The target is the large ribosomal subunit protein uL24 from the Terrabacteria group. Its binding site is made mostly of β-strands, with a few loop residues, and mixes nonpolar side chains with charged and polar ones. The binder is a nanobody.

Target sequence: MAARVKREDTVQVVRGRDKGKRGTVQQVDRREGVALVEGVNIVKKHVRAGQQTARQAGIISMETPIALSKLMPVCPSCDRPVRVGIKALQDGTKSRVCKRCGEMLS

Starting nanobody: DVQLVESGGGLVQAGGSLRLSCAASGFTFSLYPLYWGRQAPGKGREWVSGINHNGRITAYASSVKGRFTISRDNAKNTLYLQMNNLKPEDTALYYCARPKVGPETFDGDAYWGQGTQVTVSS

Numbering runs sequentially along each chain and follows no antibody scheme. At the start, the nanobody's CDR1 loop lies against target Q27, D29, E32, M62, T64 and P65, its CDR2 meets target Q26, L36, I60 and M62, and its framework W47 rests on target K45 and V47. All structures and binding effects here come from computation, not from experiment. Each mutant is made from the running best, initially the starting nanobody, and compared with it.

## Y32E in CDR1

Problem: What happens when an aromatic residue in CDR1 becomes an acid?

Solution: Y32E is computed to be strongly unfavorable and is dropped. The tyrosine hydrogen-bonds to target E32 and leans on target P65, whereas the mutant cannot be placed reliably on the target. Glutamate probably costs twice, removing a ring from the proline and bringing a negative charge near the target's own glutamate.

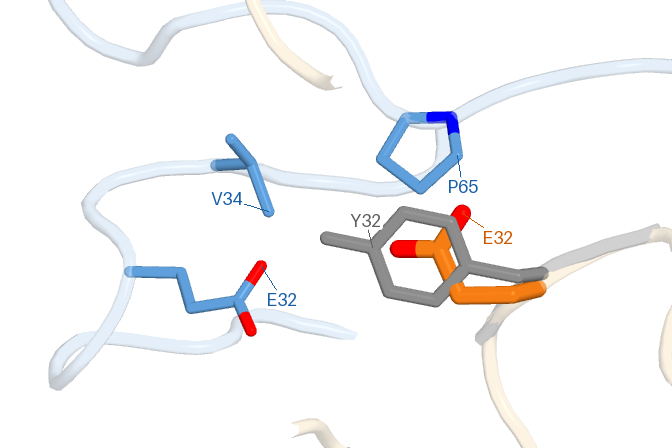
Y32E laid onto the earlier pose, with the old side chain gray, the new one orange, and target E32, V34 and P65 blue. Here and below, any dashes link polar atoms that lie close in one sampled model; only those that persist from model to model count as bonds in the text.

## Y32W in CDR1

Problem: How does a larger ring fare at the same position?

Solution: With Y32W, computed binding goes up, and this mutant becomes the running best. Tryptophan gives up the hydrogen bond to target E32 but stays against target P65. Aromatic faces pair well with proline rings, so the packing seems to matter more than the bond.

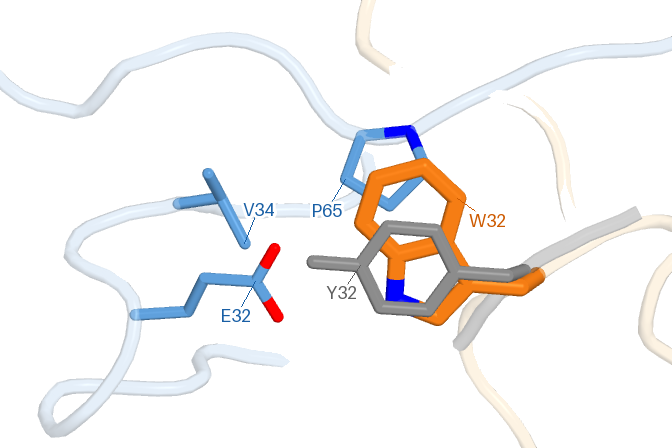
Y32W beside target E32, V34 and P65.

## N52V in CDR2

Problem: What comes of exchanging a small polar side chain for a small nonpolar one?

Solution: N52V is computed to be unfavorable, so asparagine stays. Both residues touch target M62, and the contacts alone do not explain the difference. Valine branches close to the backbone and may be the poorer fit.

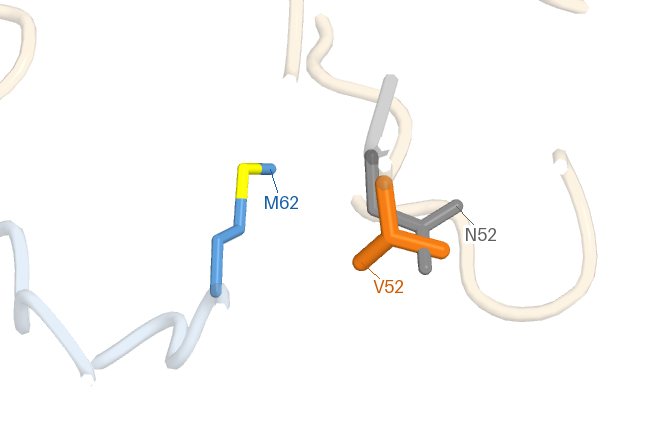
N52V next to target M62.

## T105E in CDR3

Problem: What does a negative charge do in the middle of CDR3?

Solution: Computed binding goes down with T105E, which is set aside. Threonine grazes target V43 and K44, while glutamate grazes only V43. No salt bridge forms with the lysine, so the charge may lose some hydration with nothing in return.

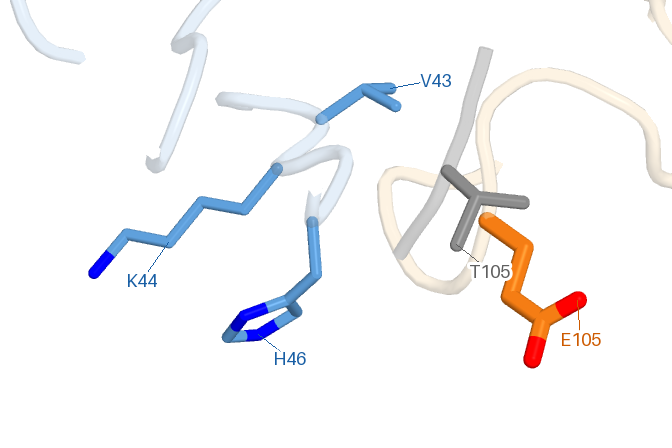
T105E with target V43, K44 and H46.

## L31Y in CDR1

Problem: Suppose the leucine beside binder W32 also turns aromatic. Which way does the prediction move?

Solution: L31Y sends computed binding sharply down, and leucine remains. It sits among target Q27, D29 and L36 in the running best, but with tyrosine no dependable complex emerges. A broad, rigid ring probably cannot settle into that space.

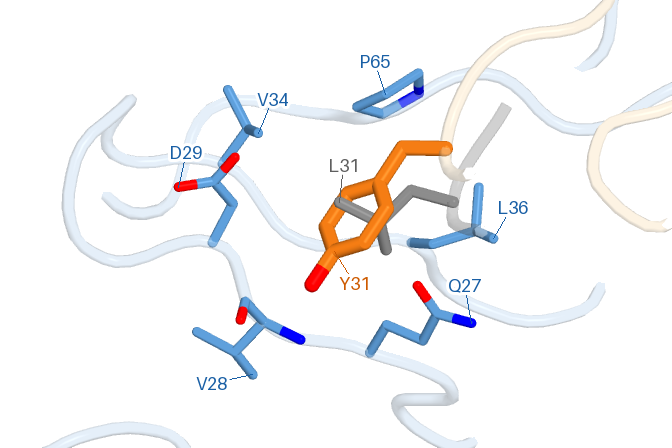
L31Y among target Q27, D29, V34, L36 and P65.

## N52F in CDR2

Problem: And what about an aromatic ring at binder position 52?

Solution: N52F is computed to be highly unfavorable and is discarded. Asparagine lies against target M62, while the mutant has no trustworthy bound arrangement. Phenylalanine often pairs well with methionine, but here it likely lacks room. Together with valine, it suggests that a nonpolar neighbor does not always call for a nonpolar residue.

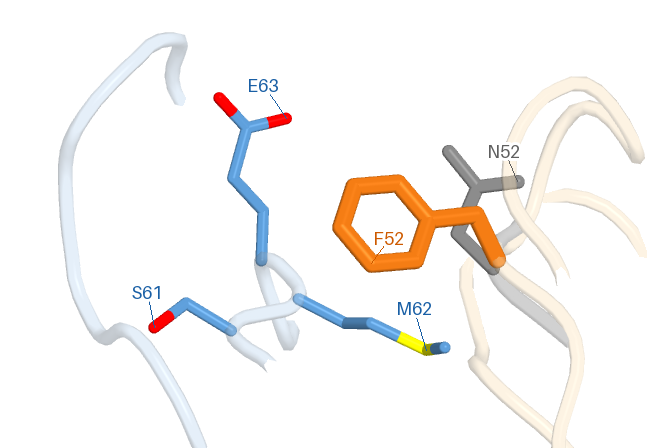
N52F laid onto the earlier pose, near target S61, M62 and E63.

## A59M in CDR2

Problem: What follows when a methyl group grows into a long, flexible side chain?

Solution: Computed binding goes down for A59M, so alanine is retained. Alanine touches target I60, and methionine reaches both I60 and M62. The added contact does not account for the decline, though crowding or the cost of immobilizing a flexible chain could.

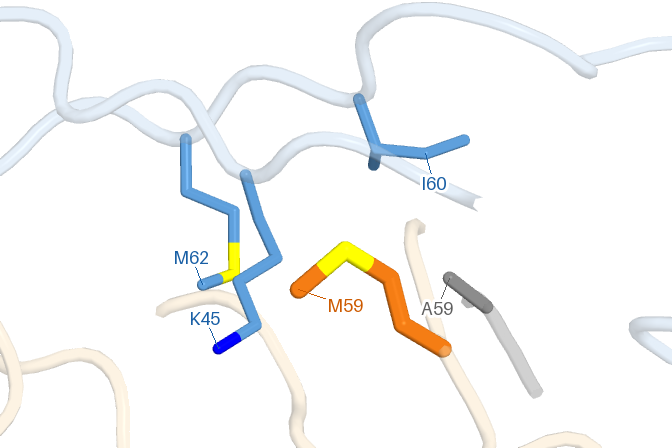
A59M with target K45, I60 and M62.

## P33A in CDR1

Problem: How does CDR1 respond when its proline is swapped for alanine?

Solution: P33A is computed to be unfavorable and is not kept. Proline covers target M62 and T64, but alanine holds only M62, and the nanobody shifts on the target. The ring probably supplies both packing surface and a restraint on the loop's shape.

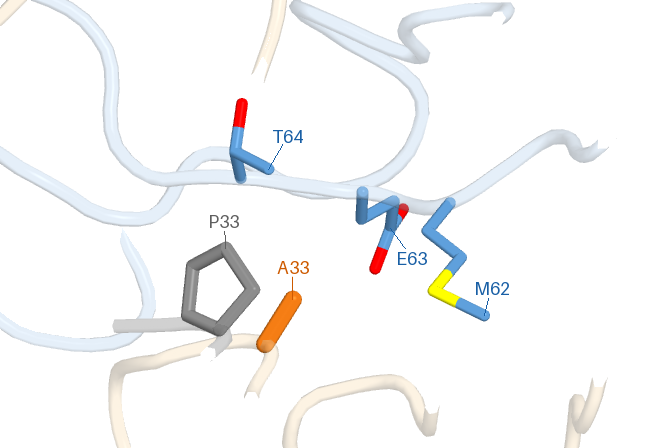
P33A facing target M62, E63 and T64.

## L31R in CDR1

Problem: What is the effect of a positive charge at binder position 31?

Solution: With L31R, computed binding goes down steeply, and the running best stands. Leucine contacts target Q27, D29 and L36, while the arginine mutant finds no convincing placement. Arginine could in principle pair with D29, but its bulky charged tip probably suits the surroundings of L36 poorly.

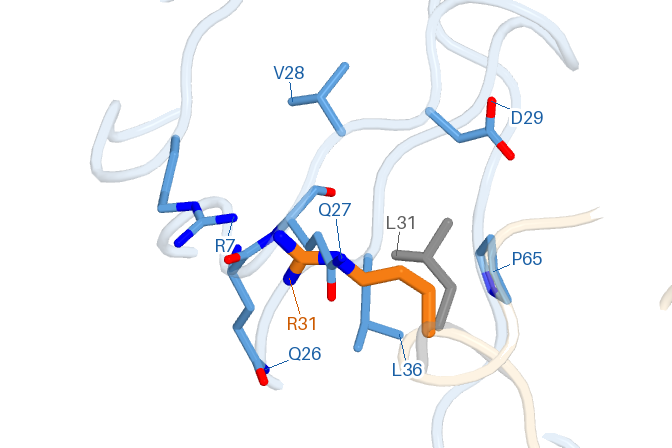
L31R overlaid on the earlier pose, with target residues including R7, Q27, D29 and L36.

## L31V in CDR1

Problem: What if that side chain stays nonpolar but gets shorter?

Solution: L31V is computed to be unfavorable and is left behind. Valine keeps target Q27 and L36 and trades D29 for P65, while binder T28 gains a backbone hydrogen bond to target D29. These gains apparently do not make up for the shorter reach.

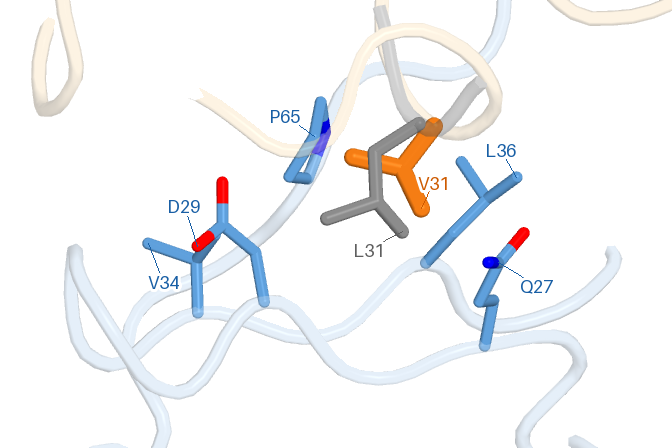
L31V amid target Q27, D29, V34, L36 and P65.

## T105R in CDR3

Problem: How does a positive charge compare with threonine at binder position 105?

Solution: T105R leaves computed binding essentially unchanged and is not adopted. Threonine's faint contacts with target V43 and K44 vanish, and arginine finds no lasting partner. Binder S30 also loses a hydrogen bond to target Q27, at no evident net cost. The arginine may simply remain in solvent.

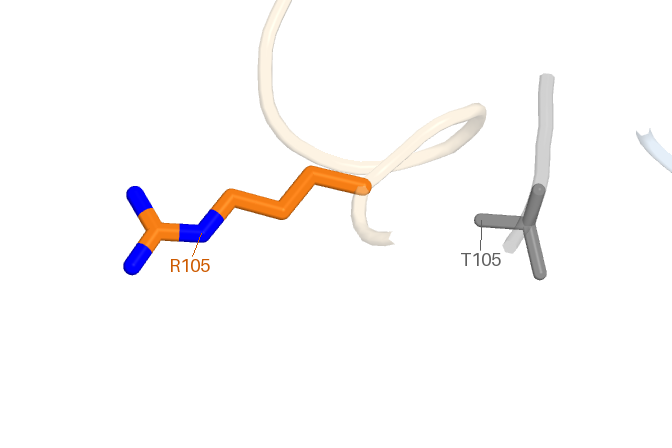
T105R with the old binder laid onto the new pose and no target residue near enough to draw.

## P99L in CDR3

Problem: Near the start of CDR3 sits another proline. What does leucine do in its place?

Solution: P99L is computed to be favorable and joins Y32W in the running best. Proline only brushes target T64, whereas leucine settles against target V43. The likely benefit is a proper nonpolar contact in place of a marginal one, though a freer backbone may contribute.

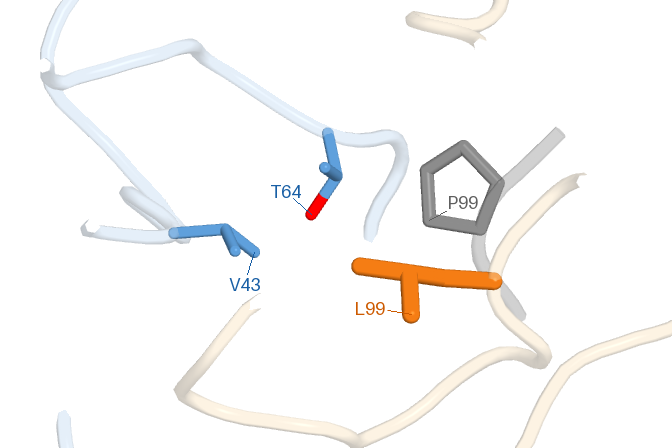
P99L with target V43 and T64.

## R98N in CDR3

Problem: One residue earlier, what happens if arginine becomes short and neutral?

Solution: Computed binding goes far down with R98N, so arginine stays. It forms a salt bridge with target E32, and without it the nanobody's placement becomes uncertain. Asparagine has neither the charge nor the length for that pairing, which suggests the bridge is an anchor.

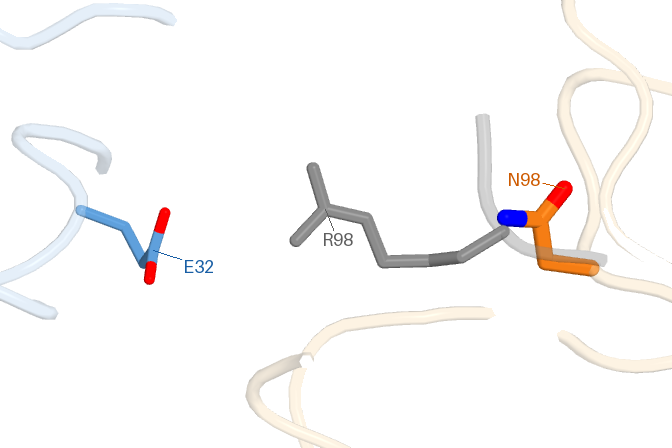
R98N opposite target E32.

## G50N in CDR2

Problem: What results from giving a glycine at the start of CDR2 a side chain?

Solution: G50N is computed to be unfavorable and is not carried forward. Glycine scarcely reaches target M62, while asparagine presses on it and the nanobody moves. Binder W32, Y35 and W47 gain contacts with target T64, M62 and H46, respectively. However, binder E104 leaves target R17, and binder F106 leaves target V43 and M62. The added bulk seems to displace more valuable CDR3 packing.

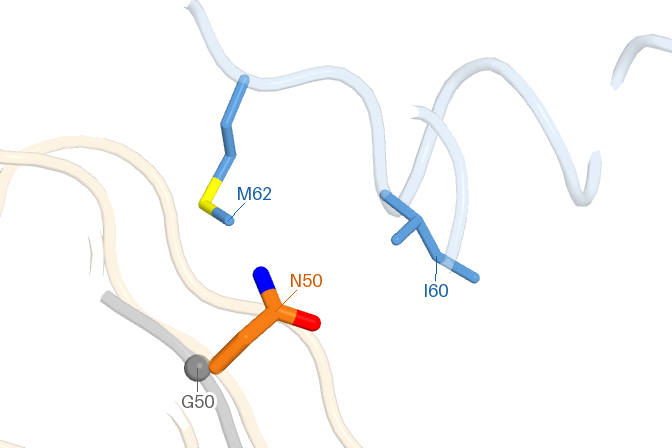
G50N beside target I60 and M62.

## L31R alongside P99L

Problem: With P99L now in the running best, how does arginine fare at binder position 31?

Solution: L31R is again computed to be strongly unfavorable and is dropped. Leucine still lies on target Q27, D29 and L36, and the mutant again has no reliable bound position. The repeat points to a local mismatch that the CDR3 mutation does not relieve.

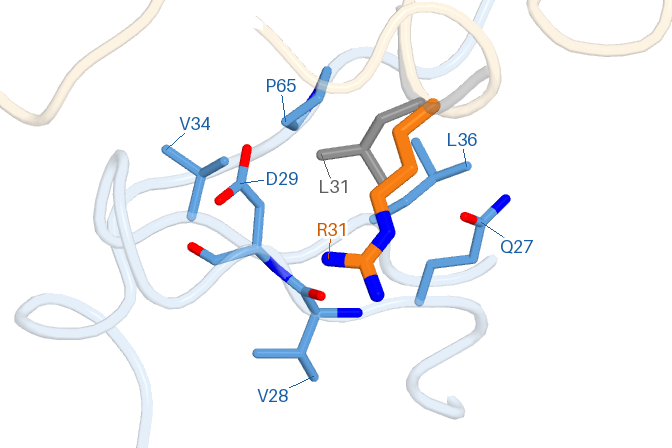
L31R laid onto the earlier pose, among target Q27, D29, V34, L36 and P65.

## D107P in CDR3

Problem: What is the result of trading a charge in CDR3 for a stiffer backbone?

Solution: D107P takes computed binding down, and aspartate is retained. Its salt bridge to target K45 disappears, and proline makes no persistent contact. Binder W32 and V101 pick up target T64 and A67, respectively, but binder E104 loses target R17, and binder F106 loses target V43 and M62. Both the missing charge and a reshaped loop may be responsible.

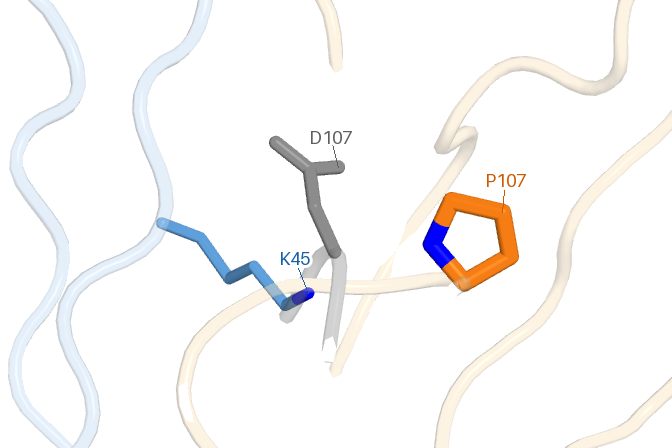
D107P near target K45.

## H53E in CDR2

Problem: How does the prediction change if the CDR2 histidine becomes glutamate?

Solution: H53E is computed to be very unfavorable, so histidine remains. Its ring rests on target L36, while the mutant yields no credible complex. A carboxylate is costly to strip of water and is probably a poor partner for that leucine.

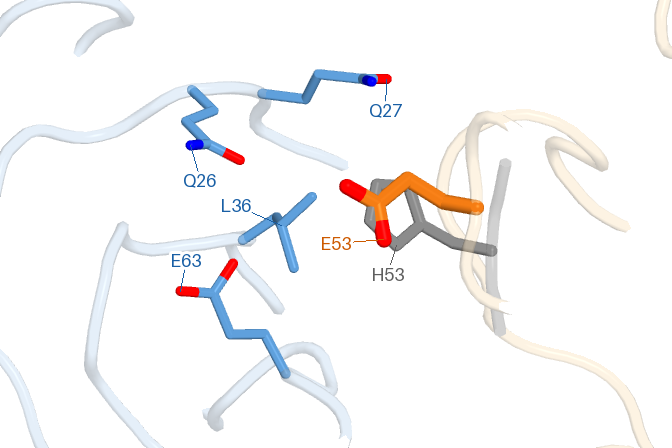
H53E overlaid on the earlier pose, with target Q26, Q27, L36 and E63.

## T105M in CDR3

Problem: After both charges, what does a long nonpolar side chain do at binder position 105?

Solution: Computed binding goes down sharply with T105M, which is discarded. Threonine's light touch on target V43 and K44 gives way to an equally light one on N41, and the nanobody shifts. Binder E104 loses target R17, and binder F106 loses target K45 and M62. The damage seems to come through these neighbors, and size alone cannot explain it, since arginine is tolerated.

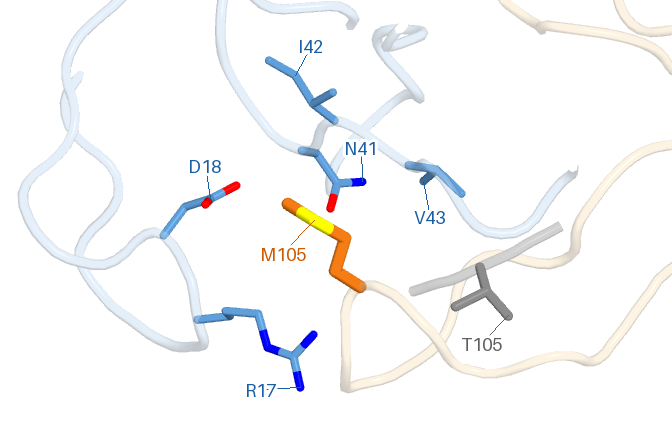
T105M with the old binder laid onto the new pose, near target R17, D18, N41, I42 and V43.

## L31M in CDR1

Problem: What does methionine do in place of the leucine in CDR1?

Solution: With L31M, computed binding goes up, and the mutation enters the running best. Methionine keeps leucine's contacts with target Q27, D29 and L36 and adds V28, V34, A35 and P65. Binder S30 also gains a backbone hydrogen bond to target Q27. A slender, flexible, uncharged chain can apparently follow this surface where valine is too short, tyrosine too bulky and arginine too polar.

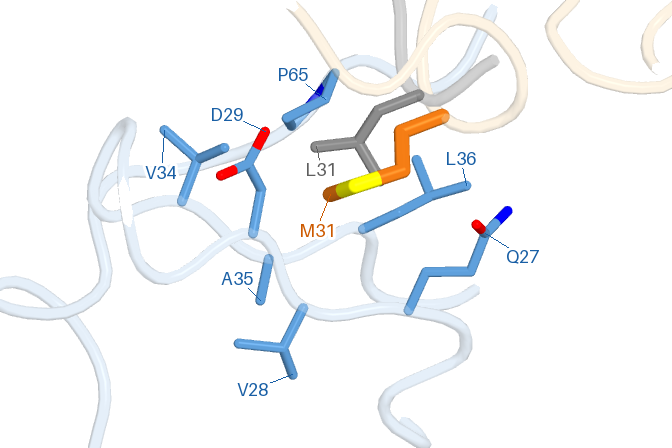
L31M among target Q27, V28, D29, V34, A35, L36 and P65.

## What this target wants

The overall best design is L31M + Y32W + P99L. Its computed binding is far better than that of the start, and its interface is predicted with confidence.

Final nanobody: DVQLVESGGGLVQAGGSLRLSCAASGFTFSMWPLYWGRQAPGKGREWVSGINHNGRITAYASSVKGRFTISRDNAKNTLYLQMNNLKPEDTALYYCARLKVGPETFDGDAYWGQGTQVTVSS

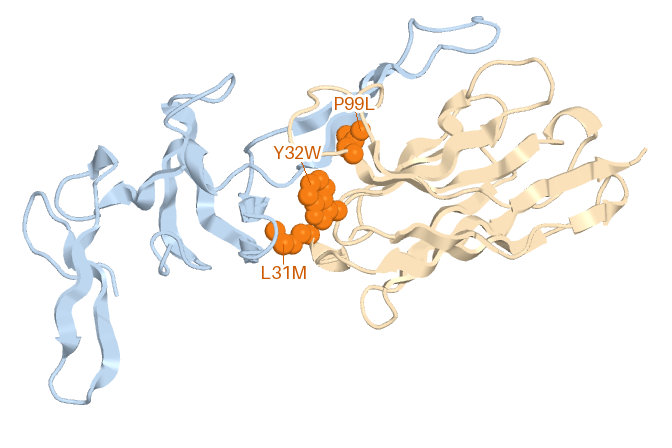
The whole final complex, with the target pale blue, the binder pale orange, and the side chains of L31M + Y32W + P99L as orange spheres.

In CDR1, the predictions favor closely fitted nonpolar packing: flexible M31 across the target surface around V34 and L36, a large aromatic W32 on target P65, and P33 along target M62 to T64. Binder T28 and S30 add hydrogen bonds to target D29 and Q27, although neither is varied here.

In CDR2, they favor compact G50, N52 and A59 near target I60 and M62, with the ring of binder H53 on target L36. In CDR3, they favor nonpolar L99 against target V43 and two salt bridges, from binder R98 to target E32 and from binder D107 to target K45. Binder E104 and F106 form backbone hydrogen bonds with target K44, and every mutant that loses their packing has lower computed binding. Between them, threonine or arginine serves about equally.

The predictions argue against acids at binder positions 32, 53 and 105, a ring, positive charge or shorter chain at 31, extra bulk facing target M62, methionine at 105, and the loss of binder P33 or either salt bridge. They favor new contacts that leave the existing packing in place.